# Nanobody substitutions against a MerR-family regulator

The target was a MerR-family DNA-binding transcriptional regulator from Actinomycetes, possibly a single domain of it.

Target sequence: MRIGELSARTGASARSIRYYEQQGLLTAVRTSSGQRVFPEAAVERIRLIQRLFDAGLNSKRMYELLPCMTNPDIRTAWLTDRLRDERERMVVQLAQLAHAVSALDQIIEDMTLGDKAQPSAA

Starting nanobody, numbered sequentially: EVQLVESGGGVVQPGGSLRLSCVASRIINNIPNMAWYRQTPGNQRDWLATIIGEDYIKYADSVKGRFTVSRDNAKNTVYLQMNSLRPEDTALYYCRDIMFDYWGQGTLVTVSS

The predicted pose of the binder on its target:
């Protein structure tokens, strides 16, 4: 199928589909005129890429995980452990961000009180 | 389209070593996602080893400790170093692009007793 049909069937923009190909997550065959033709399997692959992107995984991580996710003969407990490790990393990042927001809230509160006290400089 | 070409097969004595190469016509992102398989006549292909990304390598128990996978990204090449070869290792050896499921034509390894 051409890129326009693939875009319509997956909801991914043509720009995103080209990006996925550039990142090695998707492949196409070229016609004699140089136009991209995608296999039927590209629909399900893009849907999987979209789910992983929505889960916060970047293209480099997807490149490492997709082979395991789509091949039953190499799918192992390692894949599950790897995904669990990525989740734990995100939980740590979430806690760090929450601490940063709390610290900023205190700075904002302190500066609001200082503004009410009317600093003498201009 | 990706094409895979295996080489380095041949005849070797038991206890000997061979190094197989798998050259890809194009490696996307310069990091291979490849696996090695072997096949004897009348049998299904047996998985031997997988290399994914920068730091994941896994071996089948039957070859762990004797076979080593490595890569040269500048040459778009993945290697299978096979040591302490046995007559049971006689097979046609394949590399596979596991991202898009391309296969090479295979290279024959014969370990003669």
């Amino acid at each position: 199928m051409r890129i326009g049909e693939l875009s319509a069937r997956t909801g991914a923009s043509a720009r995103s589909i080209r990006y996925y190909e550039q990142q090695g997550l998707l492949t196409a065959v070229r016609t004699s005129s140089g136009q991209r033709v995608f296999p039927e399997a590209a629909v399900e692959r893009i849907r999987l890429i979209q789910r992983l992107f929505d889960a916060g995984l970047n293209s480099k991580r997807m490149y490492e995980l997709l082979p395991c996710m789509t091949n039953p003969d190499i799918r192992t407990a390692w894949l599950t452990d790897r995904l669990r490790d990525e989740r734990e990393r995100m939980v740590v990042q979430l806690a760090q961000l929450a601490h940063a927001v709390s610290a900023l809230d205190q700075i904002i509160e302190d500066m609001t009180l200082g503004d009410k006290a009317q600093p003498s400089a201009a | 389209e990706v094409q895979l070409v295996e080489s380095g097969g041949g005849v070797v004595q038991p206890g000997g070593s061979l190094r197989l190469s798998c050259v890809a016509s194009r490696i996307i992102n310069n990091i291979p996602n490849m696996a090695w398989y072997r096949q004897t006549p009348g049998n299904q292909r047996d998985w031997l080893a997988t290399i994914i990304g920068e730091d994941y390598i896994k071996y089948a128990d039957s070859v762990k400790g004797r076979f080593t996978v490595s890569r040269d990204n500048a040459k778009n090449t993945v290697y299978l170093q096979m040591n302490s070869l046995r007559p049971e290792d006689t097979a046609l050896y394949y590399c596979r692009d596991i991202m898009f499921d391309y296969w090479g034509q295979g290279t024959l390894v014969t370990v003669s007793s």

Every structure and outcome here was a computational prediction, and none came from an assay.

## Threonine in place of Asn33, proline in place of Gly53, glutamine in place of Lys58

Let's begin in the binder's CDR1, where Asn33 hydrogen-bonded to the backbone of the target's Tyr63 and packed against Tyr63 and Pro67. In CDR2, Gly53 and Lys58 grazed target Glu64 and Thr76, respectively.

The variant outperformed the starting design in silico and became the parent, our running best. Thr33 kept only Pro67, but Pro53 settled against Tyr63 and Glu64, and Gln58 against Thr76. Closer CDR2 packing may have outweighed the lost hydrogen bonds, including one from binder Tyr37 to target Asp73.

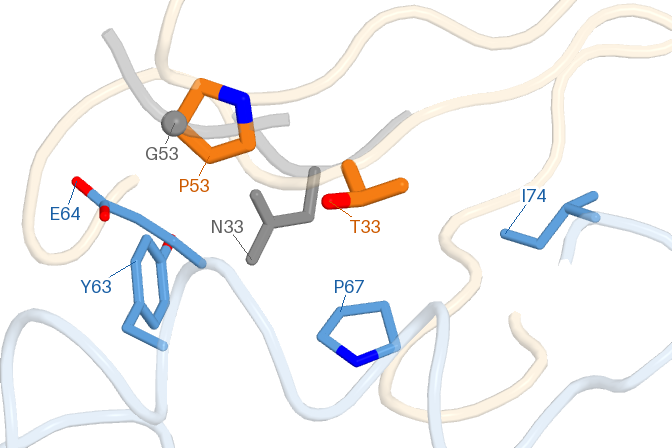
Threonine in place of Asn33 and proline in place of Gly53 near target Tyr63, Glu64 and Pro67, with old side chains gray, new ones orange and target residues blue. In every panel, a dashed line is a polar contact in that particular model; the text follows the consensus of the predictions, so the two can differ.

## Phenylalanine in place of Tyr56, leucine in place of Phe100 and Tyr102

The binder's Tyr56 rested on target Trp78. In CDR3, Phe100 covered the target from Gly24 to Thr27, while Tyr102 brushed Thr27.

Predicted binding was weaker. Phe56 retained Trp78, but Leu100 reached only Thr27, and Leu102 made no lasting contact. Perhaps leucine was a poor substitute for the broad ring at position 100.

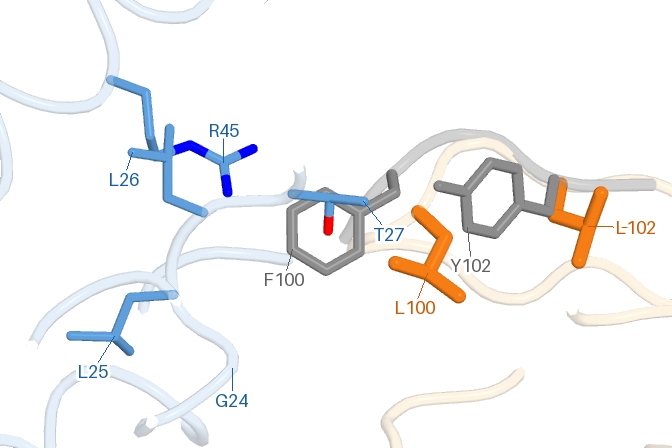
Leucine in place of Phe100 and Tyr102, beside target Gly24 through Thr27.

## Phenylalanine in place of Thr33, leucine in place of Ile98, asparagine in place of Phe100

Thr33 and CDR3's Ile98 shared the target's Pro67, with Ile98 also touching Asn71 and Ile74. Phe100 lay along target residues 24 to 27.

This variant was far inferior by the score and had no reliable placement. Crowding at 33 or lost nonpolar surface at 100 could have contributed.

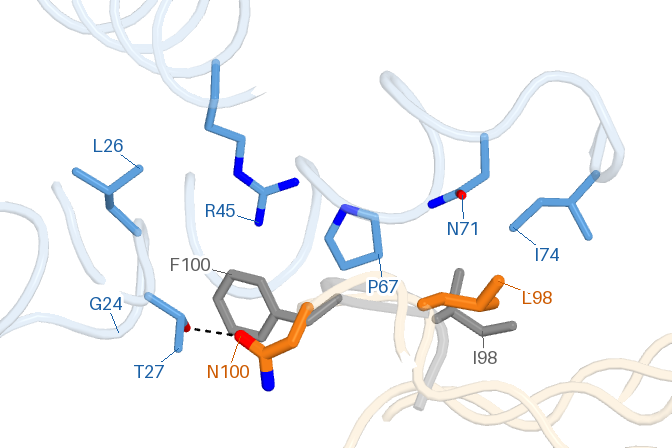
Leucine in place of Ile98 and asparagine in place of Phe100, with target Thr27, Pro67 and Ile74.

## Lysine in place of Pro53, histidine in place of Tyr102

Pro53 sat against the target's Tyr63 and Glu64, and Tyr102 hardly reached Thr27.

The pair underperformed in silico. Lys53 formed a salt bridge with Glu64 but gave up Tyr63, and His102 found no steady partner. An exposed salt bridge may not have repaid the loss of proline's rigidity and packing.

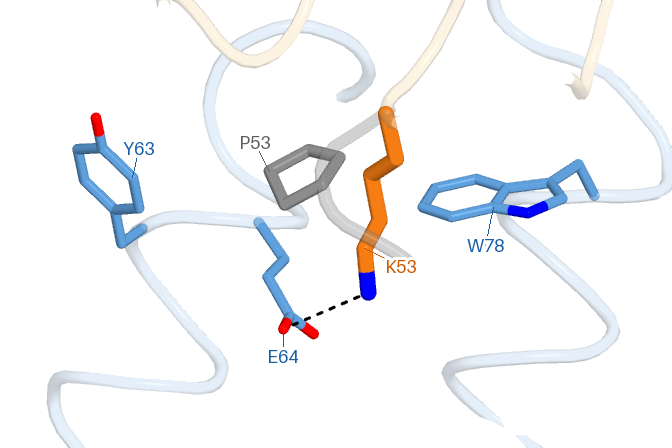
Lysine in place of Pro53, near target Tyr63, Glu64 and Trp78.

## Asparagine in place of Thr33, leucine in place of Pro53, arginine in place of Tyr56

These binder residues touched neighboring target patches: Thr33 met Pro67, Pro53 met Tyr63 and Glu64, and Tyr56 met Trp78.

The variant was less likely to bind, by the model. Its pose was too uncertain for contacts to explain why.

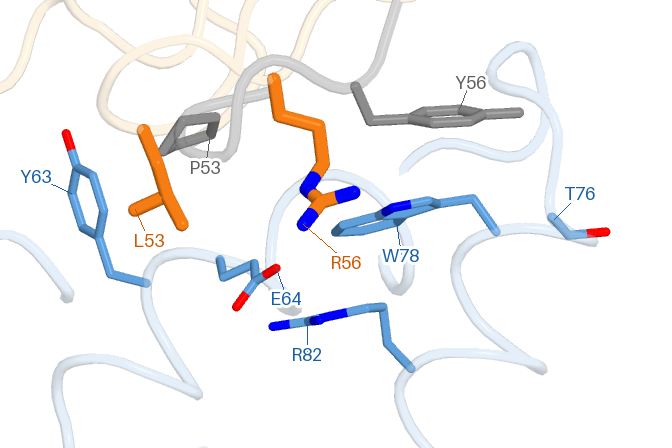
Arginine in place of Tyr56 and leucine in place of Pro53, with target Glu64 and Trp78.

## Glutamine in place of Pro32, tryptophan in place of Met99, threonine in place of Phe100

Pro32 skimmed target Tyr63. Met99 packed against Tyr63, Leu66 and Pro67 while its backbone hydrogen-bonded to target Arg45, and Phe100 spanned Gly24 to Thr27.

The combination was computed to be highly unfavorable, with no dependable pose. Adding a large ring at 99 while removing one at 100 may have spoiled CDR3's fit.

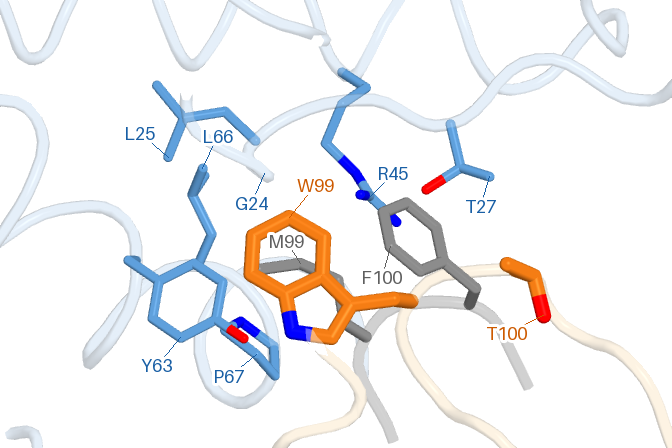
Tryptophan in place of Met99 and threonine in place of Phe100, around target Thr27, Arg45 and Tyr63.

## Serine in place of Ile31, leucine in place of Ile98

Ile31, in CDR1, only brushed the target's Tyr63. Ile98 leaned on Pro67, Asn71 and Ile74.

Predicted binding was stronger, and this became the parent. Ser31 still just grazed Tyr63, while Leu98 kept Ile74 and made a backbone hydrogen bond to Asn71. That bond may have helped, as might removing an underused greasy side chain at 31.

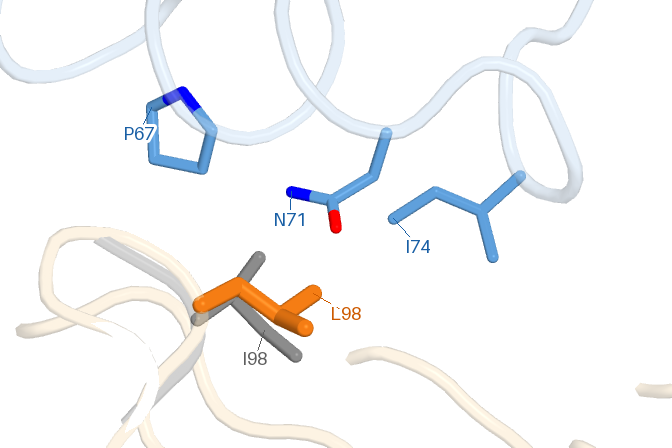
Leucine in place of Ile98, with target Pro67, Asn71 and Ile74.

## Tryptophan in place of Asn29, methionine in place of Thr50, tyrosine in place of Leu98

CDR1's Asn29 lay against target Tyr63. CDR2's Thr50 and Leu98 both touched Ile74, and Leu98's backbone bonded to Asn71.

The variant was about level by the score, so the parent stayed. Trp29 spread over target Ser59, Lys60 and Tyr63 and hydrogen-bonded to Gln23's backbone, while Met50 and Tyr98 kept Ile74. Notice that the contacts don't explain this: a wider interface brought no predicted gain.

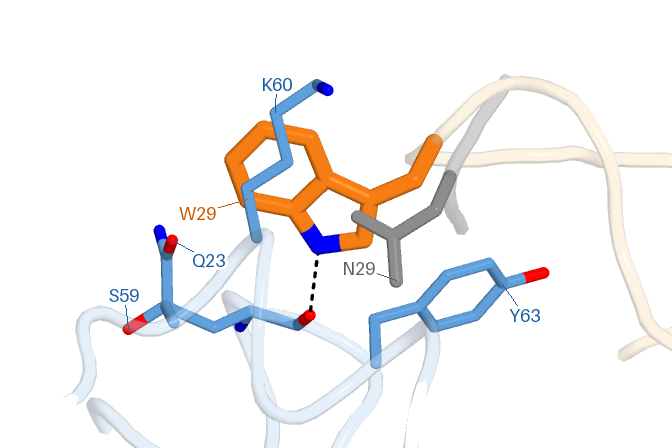
Tryptophan in place of Asn29 near target Gln23, Lys60 and Tyr63, with the old binder laid onto the new pose.

## Phenylalanine in place of Thr33, alanine in place of Tyr56

Thr33 rested on the target's Pro67, and Tyr56 on its Trp78.

Predicted binding was much weaker, with no trustworthy pose. Phe33 had now appeared in two such variants, suggesting limited room there, although alanine also removed the ring facing Trp78.

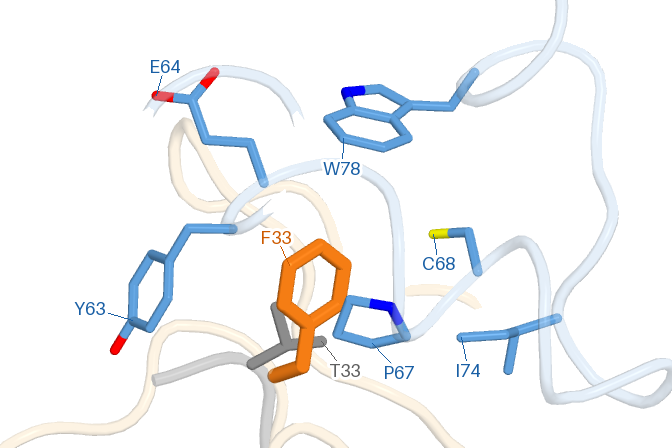
Phenylalanine in place of Thr33, among target Tyr63, Pro67 and Ile74.

## Tryptophan in place of Pro53, aspartate in place of Met99, isoleucine in place of Phe100

Pro53 faced the target's Glu64. Met99 engaged Arg45, Tyr63, Leu66 and Pro67, and Phe100 covered Leu25 to Thr27.

The variant underperformed badly in silico and could not be placed with confidence. Bulk at 53, a charge against nonpolar surface at 99 and the missing ring at 100 were all plausible causes.

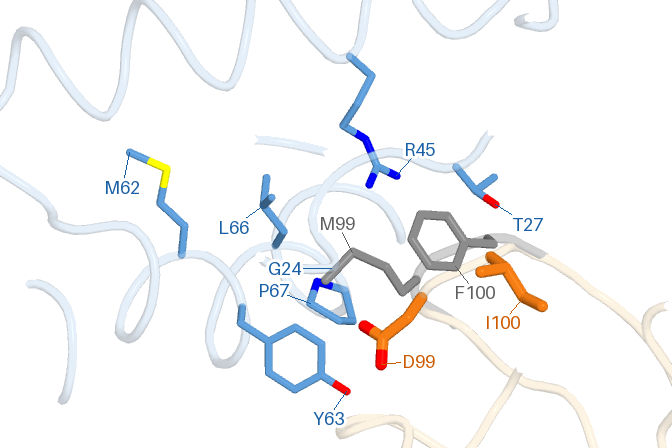
Aspartate in place of Met99 and isoleucine in place of Phe100, laid onto the parent's pose near target Thr27, Arg45 and Tyr63.

## Tryptophan in place of Asn29, methionine in place of Ser31, leucine in place of Phe100

Asn29 packed against target Tyr63, which Ser31 touched lightly, and Phe100 lay over Leu25 to Thr27.

The result was inferior by the score. Trp29 repeated its earlier contacts, Met31 held nothing steadily, and Leu100 met Gly24, Leu26 and Thr27. Since Trp29 had appeared in a neutral variant, suspicion fell more on the other two.

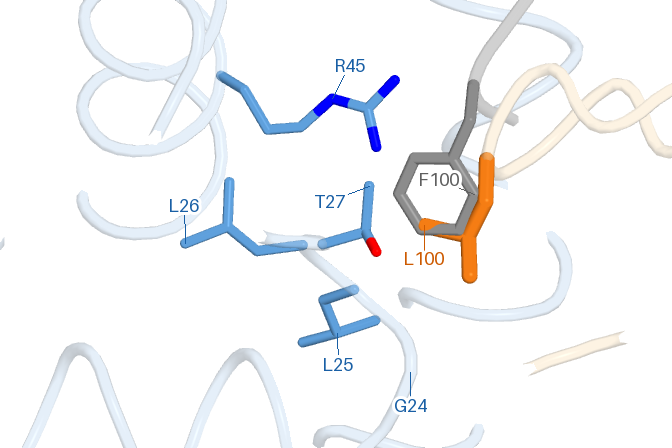
Leucine in place of Phe100, beside target Gly24 through Thr27.

## Aspartate in place of Asn29, arginine in place of Thr50, glutamate in place of Tyr102

Asn29 met the target's Tyr63, Thr50 met Ile74, and Tyr102 grazed Thr27.

By the model, this variant was far less likely to bind, and its pose was unresolved. Of the three new charges, arginine beside nonpolar Ile74 looked especially awkward, though that was only an inference.

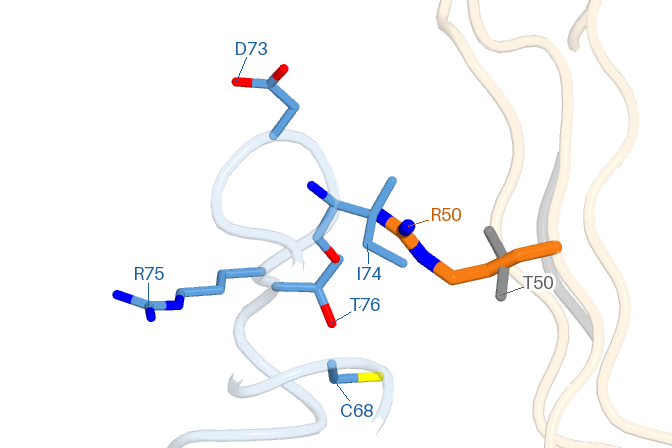
Arginine in place of Thr50, laid onto the parent's pose near target Asp73, Ile74 and Thr76.

## Aspartate in place of Pro32, leucine in place of Ile52, asparagine in place of Met99

Pro32 scarcely touched target Tyr63, and CDR2's Ile52 packed against Cys68 and Trp78. Met99 lay on Tyr63, Leu66 and Pro67, its backbone bonded to Arg45.

These substitutions were computed to be favorable, giving us a new parent. Asp32 hydrogen-bonded to Tyr63, Asn99 bonded to that residue's backbone, and Leu52 kept Trp78. The binder's Arg26 and Ser31 gained hydrogen bonds to Tyr63 and Glu64, respectively. This polar network probably compensated for Phe100 leaving target residues 25 to 27.

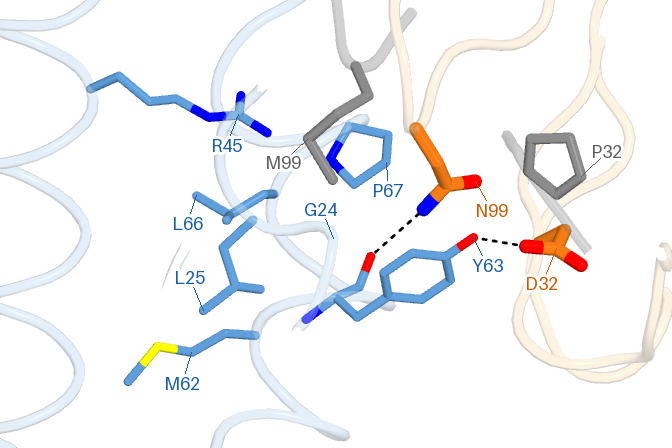
Asparagine in place of Met99 and aspartate in place of Pro32, around target Tyr63, Leu66 and Pro67.

## Glycine in place of Ser31, alanine in place of Asn99, glutamine in place of Phe100

Ser31 now hydrogen-bonded to target Glu64, and Asn99 to Tyr63's backbone. Both packed against Tyr63, as did Phe100, which also touched Gly24.

Predicted binding was far weaker. Ala99 still met Tyr63, but Gly31 and Gln100 made only glancing contacts. Losing those hydrogen bonds along with the ring likely loosened the grip.

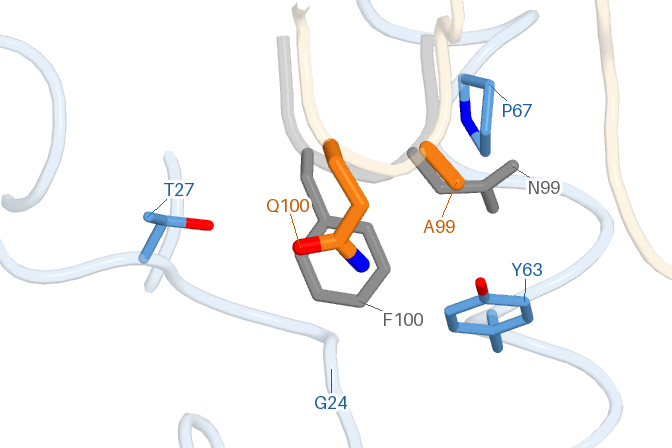
Alanine in place of Asn99 and glutamine in place of Phe100, near target Gly24, Thr27 and Tyr63.

## Lysine in place of Arg26, glycine in place of Ser31, leucine in place of Thr50

In the binder's CDR1, Arg26 hydrogen-bonded to target Tyr63 and Ser31 to Glu64. Thr50 touched Ile74.

The variant was markedly inferior by the score. Leu50 retained Ile74, but both CDR1 bonds vanished, as did binder Gln58's bond to target Thr76. With Asn99 and Phe100 unchanged, this suggested that CDR1's polar contacts mattered too.

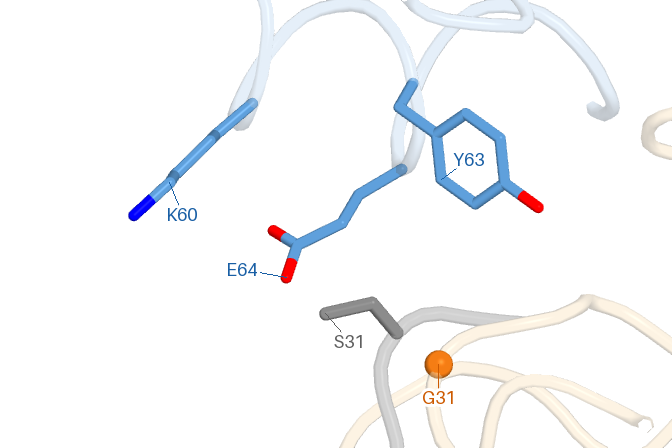
Glycine in place of Ser31, with target Lys60, Tyr63 and Glu64.

## Histidine in place of Ser31, isoleucine in place of Leu52, glycine in place of Asn99

Ser31 touched the target's Tyr63 and bonded to Glu64, Leu52 rested on Trp78, and Asn99 held Tyr63's backbone.

This set underperformed by a wide margin in silico. His31 preserved a bond to Glu64 and Ile52 regained Cys68, but Gly99 barely reached the target, and binder Arg96 lost its bond to target Asn71. A looser CDR3 was one likely explanation.

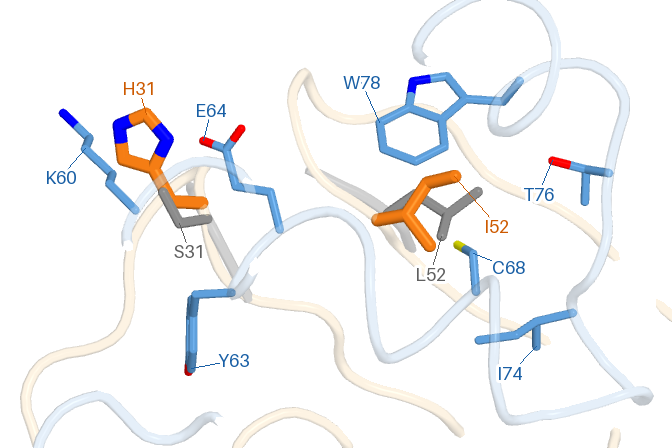
Histidine in place of Ser31 and isoleucine in place of Leu52, near target Glu64, Cys68 and Trp78.

## Valine in place of Asp32, tryptophan in place of Pro53, histidine in place of Arg96

Asp32 hydrogen-bonded to target Tyr63, Pro53 packed against Glu64 and Trp78, and CDR3's Arg96 bonded to Asn71.

The substitutions were computed to be strongly unfavorable, leaving no credible pose. Valine's side chain could not hydrogen-bond, histidine lacked arginine's reach, and tryptophan may have crowded the interface.

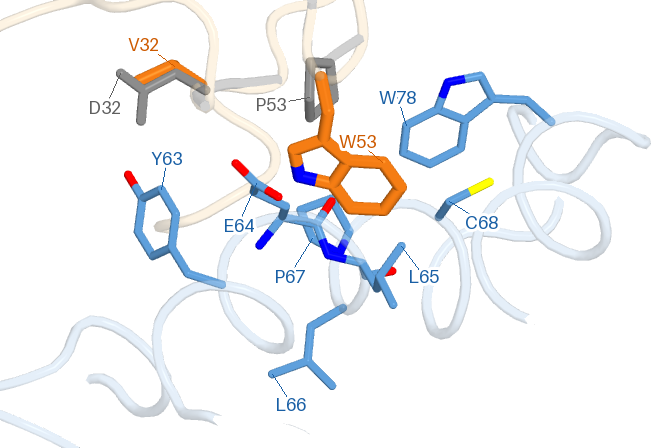
Tryptophan in place of Pro53 and valine in place of Asp32, laid onto the parent's pose near target Tyr63, Glu64 and Trp78.

## What the predictions favored

The best design was the parent that introduced Asp32, Leu52 and Asn99, carrying forward Ser31, Thr33, Pro53, Gln58 and Leu98. It far outperformed the start in silico, with a moderately confident interface.

Final sequence: EVQLVESGGGVVQPGGSLRLSCVASRIINNSDTMAWYRQTPGNQRDWLATILPEDYIQYADSVKGRFTVSRDNAKNTVYLQMNSLRPEDTALYYCRDLNFDYWGQGTLVTVSS

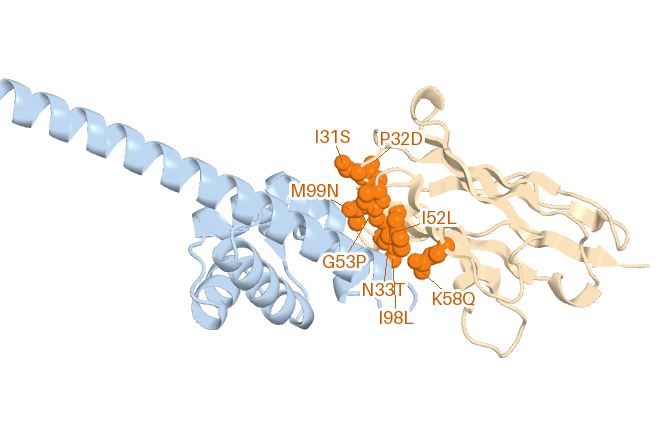
The final complex, with the target pale blue, the binder pale orange and side chains that differ from the start as orange spheres.

So what did this target want? Substitutions always came in groups, so preferences at single positions remained inferences. Around the target's helical Tyr63 and Glu64, the predictions favored hydrogen-bonding partners, namely binder Arg26, Ser31, Asp32 and Asn99, with aromatic Phe100 alongside. They favored compact Thr33 against target Pro67, and Leu52, Pro53 and aromatic Tyr56 against Trp78. At the target's loop, binder Trp47, Thr50 and Leu98 supplied uncharged packing on Ile74, while Tyr37, Gln58 and Arg96 hydrogen-bonded to Asp73, Thr76 and Asn71, respectively.

The predictions disfavored variants with large rings at binder positions 33 or 53, glycine at 31, arginine at 50, alanine or glycine at 99, or any tested replacement for Phe100.